Replacing residues in a nanobody against CbiX

The target is the bacterial cobalamin biosynthesis protein CbiX: MSLPHIILAAHGSRRTESNQEVRRLAEQLGAGLDGAQVRAAFLEFEKPTIADALHACGREGAESVMVVPYFLTAGRHVTHDLPAVIAETMQKHPQVKVRLLPHLGAFTDLSQLLLGRLFTTLGTPQTRQFALR

The starting nanobody, numbered sequentially along its chain, is: QVQLQESGGGLVQAGGSLRLSCAVSGSNFRPISMDWYRQAPGKQRELVASLNYKGEEDYADSVKGRFTITRDNAKNTVYLQMNSLKPEDTAVYYCHALLELLGEDLYFQSYWGQGTQVTVSS

Nothing here is measured; all structures and effects on binding are computed.

The first design is S33->G + D105->T + L106->H + Y107->W. Binder S33, in CDR1, grazes target Q91. In CDR3, D105 forms a salt bridge with target R99 and rests against L101, L106 lies against target P83 and L100, and Y107 hydrogen-bonds to R99. For this combination, predicted binding is lower. The salt bridge, the hydrogen bond and the L101 and P83 contacts disappear, although H106 keeps leucine's backbone hydrogen bond to target L100. Any of these losses may contribute. The starting sequence remains the working design.

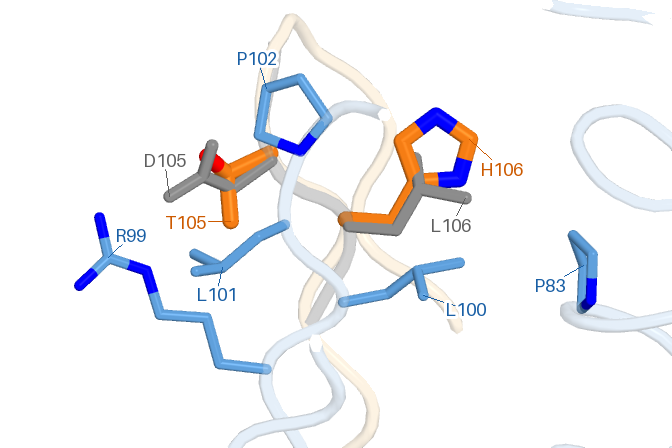
D105->T and L106->H near target P83, R99 and L100, with old side chains gray, new ones orange and target residues blue. Here and below, any dashes link polar atoms that lie close in one sampled model; the text goes by what most predictions agree on, which may be fewer bonds.

Next comes N52->Q + L98->M + D105->V. Binder N52, in CDR2, hydrogen-bonds to Q91 on the target helix, L98 in CDR3 lies against that helix's M90 and Q91, and D105 pairs with R99. Probably, these replacements leave the binder holding the target less tightly. The longer Q52 only brushes Q91, M98 trades Q91 for P94, and valine cannot form a salt bridge. Binder Y107 also loses its bond to R99, and new helix contacts from Y53 apparently do not compensate.

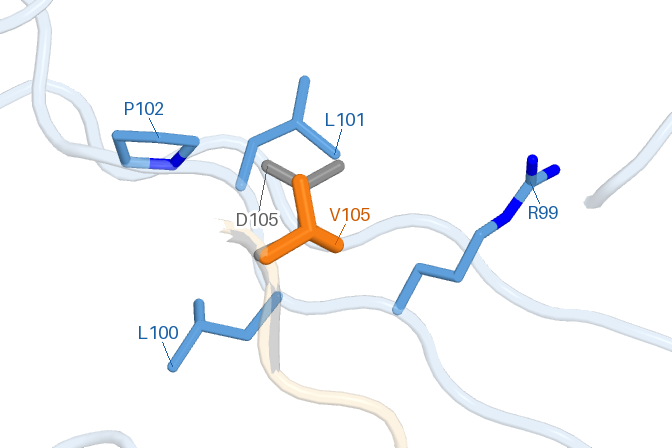
D105->V beside target R99 and L101.

N52->S + E104->M + Y107->W replaces the binder's hydrogen-bond partners for target Q91 and R99, plus a CDR3 glutamate that skims target P102. Should these replacements be made, recognition of the target is expected to deteriorate sharply. M104 settles against P102, but S52 and W107 both lose their hydrogen bonds, and binder D105 leaves target L101. The lost polar contacts plausibly outweigh the added nonpolar one.

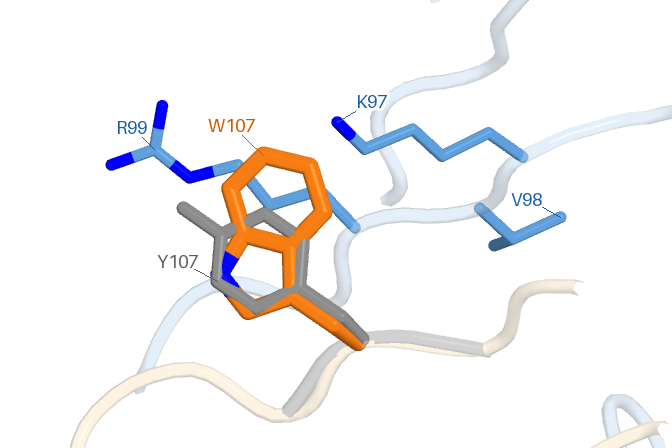
Y107->W beside target K97, V98 and R99.

In I32->L + S33->N + D105->Y, the old I32 of CDR1 sits against target A87 and Q91, S33 grazes Q91, and D105 pairs with R99. What this set does to predicted binding is weaken it greatly. No reliable pose emerges, so the new contacts are unknown. Leucine branches differently from isoleucine and may fit the helix poorly, or tyrosine may crowd the space beside R99.

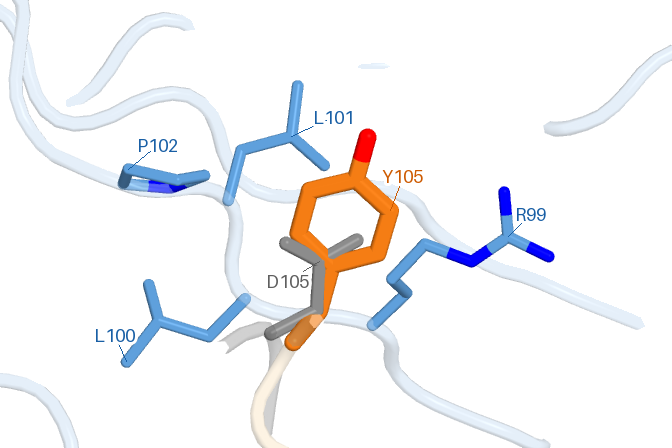
D105->Y beside target R99 and L101.

S33->Q + D105->G + L106->A + F108->I alters those positions near target Q91, R99 and L100, along with binder F108. Its ring touches target P83, I86 and A87 on the helix and V98 on the neighboring strand, while its backbone hydrogen-bonds to V98. In this variant, modelled recognition is far poorer. The binder cannot be placed with confidence. All three CDR3 side chains shrink, which may leave nonpolar target surface uncovered.

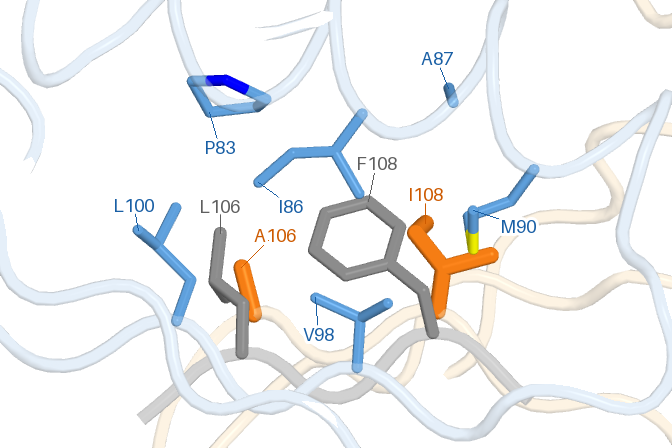
F108->I and L106->A overlaid on the working design's pose, near target P83, I86, V98 and L100.

K54->Y + D105->N replaces two charged binder residues: K54 in CDR2 pairs with target E88, and D105 with target R99. For this pair, predicted binding is much lower. The pose becomes uncertain. Neither new residue is charged, so giving up both salt bridges is a reasonable explanation, though their shares cannot be separated.

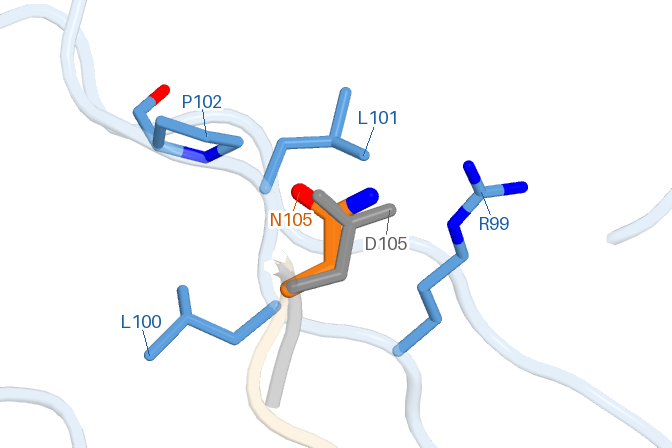
D105->N overlaid on the working design's pose, beside target R99.

In P31->I + D58->Y + E100->A, binder P31 (CDR1) and D58 (CDR2) have no lasting target contact, and E100 (CDR3) only brushes target P83. Probably, the trio leaves the binder attached less tightly. None of the new residues touches the target consistently, so the contacts do not explain the result.

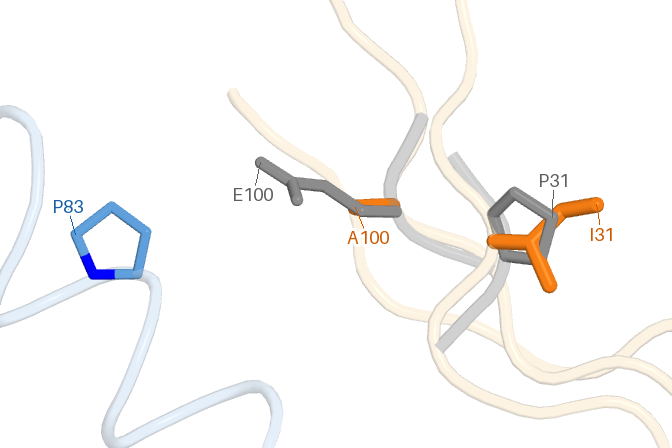
E100->A and P31->I, with target P83.

L98->K + Y107->W changes the leucine against target M90 and Q91 and the tyrosine lying along target K97 and R99. Should both be made, predicted recognition will deteriorate greatly. K98 touches Q91 and P94 but leaves M90, and a charged side chain likely suits this largely nonpolar spot poorly. W107 again covers K97 and R99 without the hydrogen bond.

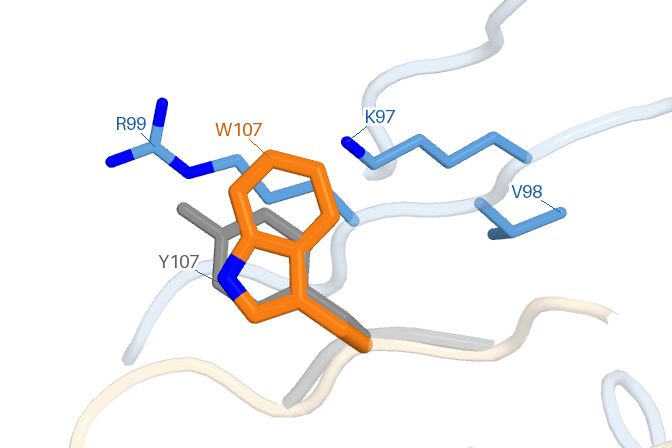
Y107->W along target K97 to R99.

I32->Y + K54->R + D105->S + L106->E involves the binder residues facing target A87, E88, R99 and L100, respectively. What it does to computed binding is weaken it severely. No trustworthy pose is found. Arginine preserves the charge at 54, but tyrosine may be too bulky against the helix, and glutamate brings a charge to the nonpolar P83 and L100.

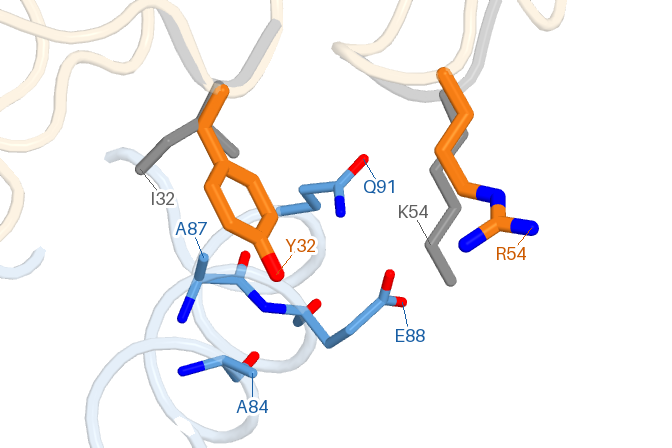
I32->Y and K54->R overlaid on the working design's pose, near target A87, E88 and Q91.

In S33->A + L98->M + F108->V, the old residues graze target Q91, lie against M90 and Q91, and span the target's helix and strand, respectively. In this variant, predicted recognition is far poorer. The model offers no dependable placement. L98->M has appeared before with a pose retained, so suspicion falls more on the other two, especially a valine much shorter than the ring it replaces.

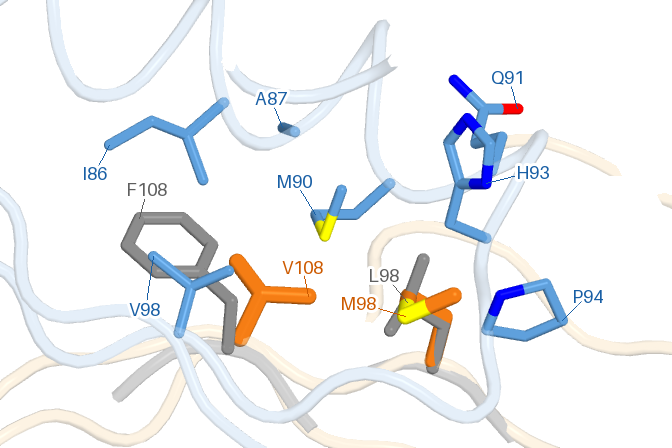
F108->V and L98->M overlaid on the working design's pose, near target I86, M90 and V98.

P31->I + D105->S changes the proline with no lasting target contact and the aspartate that meets target R99 and L101. For this pair, predicted binding is higher. S105 stays against R99 and hydrogen-bonds to it, while I31 remains off the target. The salt bridge is therefore dispensable here, perhaps because a small polar group can stand in for it. The contacts do not explain the gain itself. This becomes the working design.

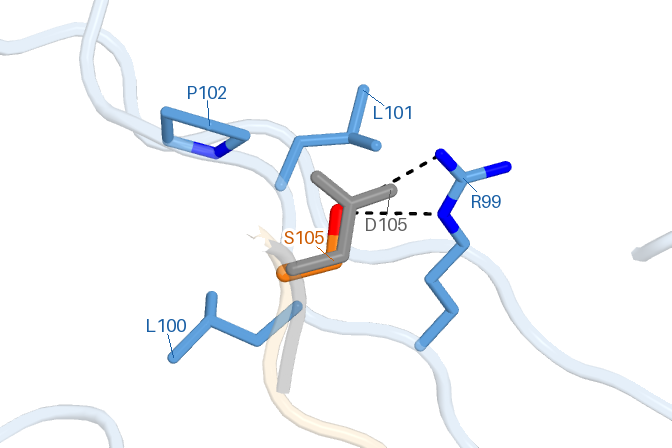
D105->S beside target R99 and L101.

K54->Y + S105->F replaces the lysine paired with target E88 and the serine bonded to target R99. Probably, it leaves the binder gripping the target far less tightly. There is no reliable pose. Aromatic rings now face both charged target residues, and neither polar interaction is likely to survive in its old form.

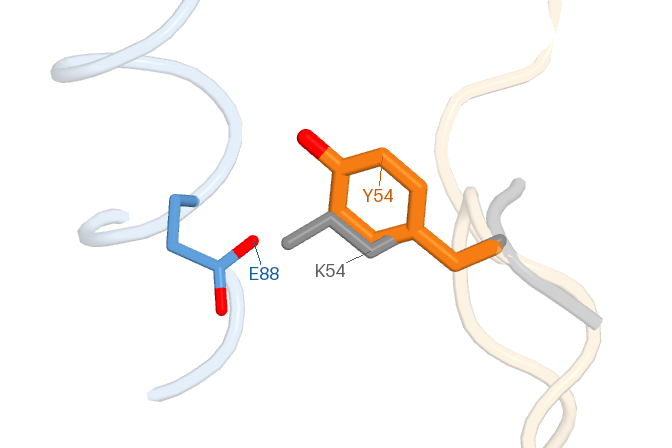
K54->Y overlaid on the working design's pose, with target E88.

N52->S + S105->E + L106->A alters the binder's contacts with target Q91, R99, and P83 and L100, respectively. Should these be made, modelled recognition will deteriorate sharply. The binder's position is again uncertain. Glutamate could in principle pair with R99, but any such benefit seems insufficient when the side chains at 52 and 106 are both shortened.

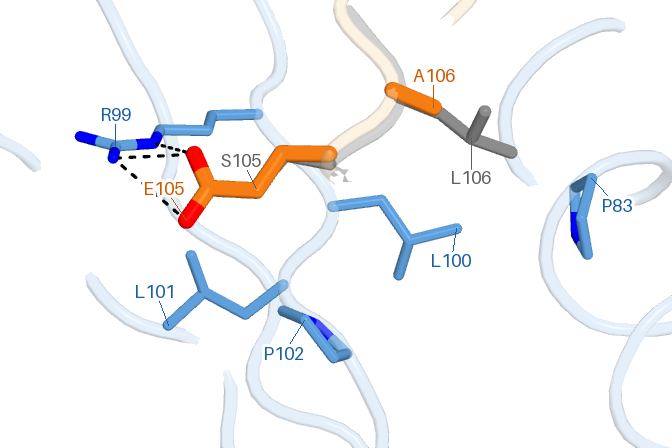
S105->E and L106->A near target P83, R99 and L100.

E104->P + Y107->I + S110->G lies wholly in CDR3. E104 skims target P102, Y107 hydrogen-bonds to target R99, and S110 to the backbone of target P94. What these replacements do to predicted binding is strengthen it. I107 lies against K97 and R99, while P104 and G110 touch the target only lightly. Both hydrogen bonds go, as does the one from binder S105. Isoleucine favors strand conformations and proline stiffens loops, so CDR3 may be better shaped to run along the target strand. The lost bond at 107 is thus unlikely to explain the tryptophan results alone. All three are carried forward.

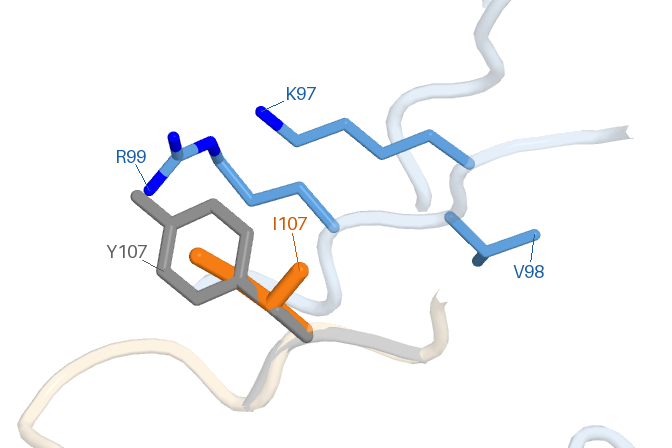
Y107->I beside target K97, V98 and R99.

S105->M + L106->R + F108->L changes the serine against target R99, the leucine on P83 and L100, and the ring between the target's helix and strand. In this variant, computed recognition is far poorer. No credible pose results. Arginine brings charge to a nonpolar patch, and leucine, though hydrophobic, may not fill the ring's space.

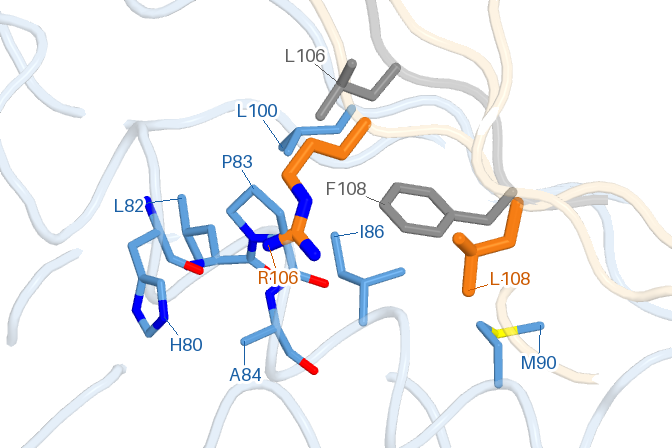
F108->L and L106->R overlaid on the working design's pose, near target P83, I86, M90 and L100.

In N52->Y + S105->T + L106->T, the old residues bond to target Q91, rest on R99, and cover P83 and L100, respectively. For this set, predicted binding is lower. Y52 touches Q91 without a hydrogen bond, T105 stays on R99, and T106 keeps only the backbone bond to L100. Binder I107 leaves R99, while F108 gains target M90 and L100. The lost Q91 bond and thinner packing at 106 are likely costs.

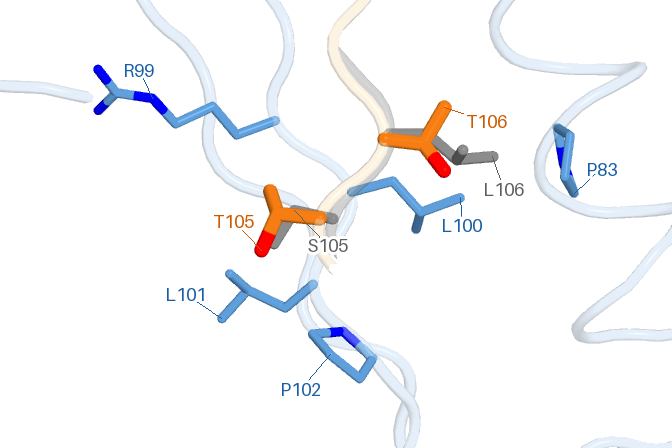
L106->T and S105->T near target P83, R99 and L100.

N28->S + E100->M + S105->D + L106->Y changes a CDR1 asparagine with no lasting target contact, the glutamate brushing target P83, the serine on R99 and the leucine on P83 and L100. Probably, it leaves the binder holding the target more tightly. D105 restores the R99 salt bridge and the L101 contact, Y106 keeps leucine's contacts, and binder F108 extends to target M90 and L100. S28 and M100 add no real contact. Charge pairing and fuller nonpolar packing may act together, though no replacement is isolated. This is now the working design.

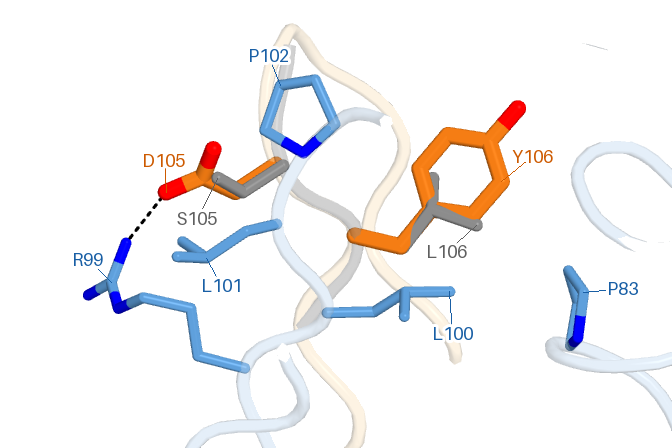
L106->Y and S105->D near target P83, R99, L100 and L101.

L98->Y + D105->S + Y106->W replaces the residues on target M90 and Q91, on R99 and L101, and on P83 and L100. Should these be made, predicted recognition will deteriorate. W106 keeps tyrosine's contacts, and both Y98 and binder H96 reach target P94, but S105 has neither a salt bridge nor a hydrogen bond to R99. Binder N52 also loses its Q91 bond, and F108 leaves M90. The larger rings may be displacing their neighbors.

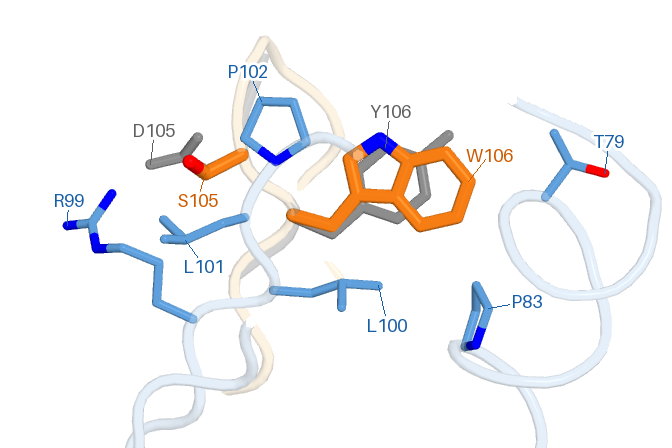
Y106->W and D105->S near target P83, R99 and L100.

The best design overall carries N28->S + P31->I + E100->M + E104->P + L106->Y + Y107->I + S110->G, with D105 restored. It has a confidently modelled interface and is predicted to bind far better than the start: QVQLQESGGGLVQAGGSLRLSCAVSGSSFRIISMDWYRQAPGKQRELVASLNYKGEEDYADSVKGRFTITRDNAKNTVYLQMNSLKPEDTAVYYCHALLMLLGPDYIFQGYWGQGTQVTVSS

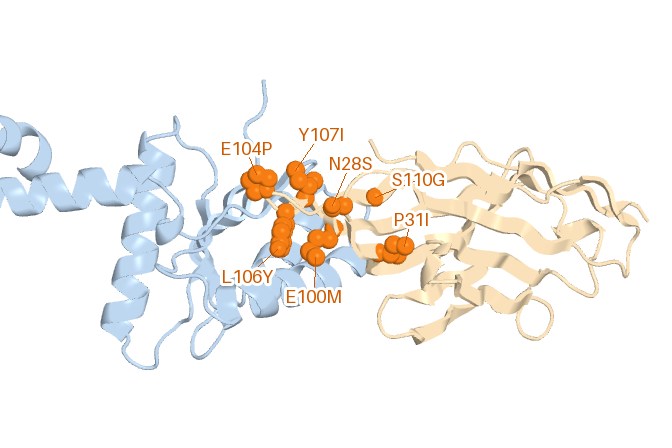
The final complex, with the target pale blue, the binder pale orange and side chains that differ from the start as orange spheres.

Because replacements always come in groups, the preferences are inferences. The predictions favor a CDR3 that pairs with the target strand through backbone hydrogen bonds, from binder 106 to L100 and from 108 to V98. They favor phenylalanine at 108, between helix and strand, tyrosine or leucine at 106 over target P83, and isoleucine at 107 along target K97 and R99. Position 105 suits a short polar residue facing R99: aspartate in the best design, or serine in some settings.

Against the target helix, the predictions favor keeping binder I32 and L98 for nonpolar packing, N52 for its bond to Q91, and Y53 and K54 for their hydrogen bond and salt bridge to E88. They disfavor designs with a smaller aliphatic residue at 108, a small or charged one at 106, a charge at 98, tryptophan at 107, or an aromatic ring at 54 or 105.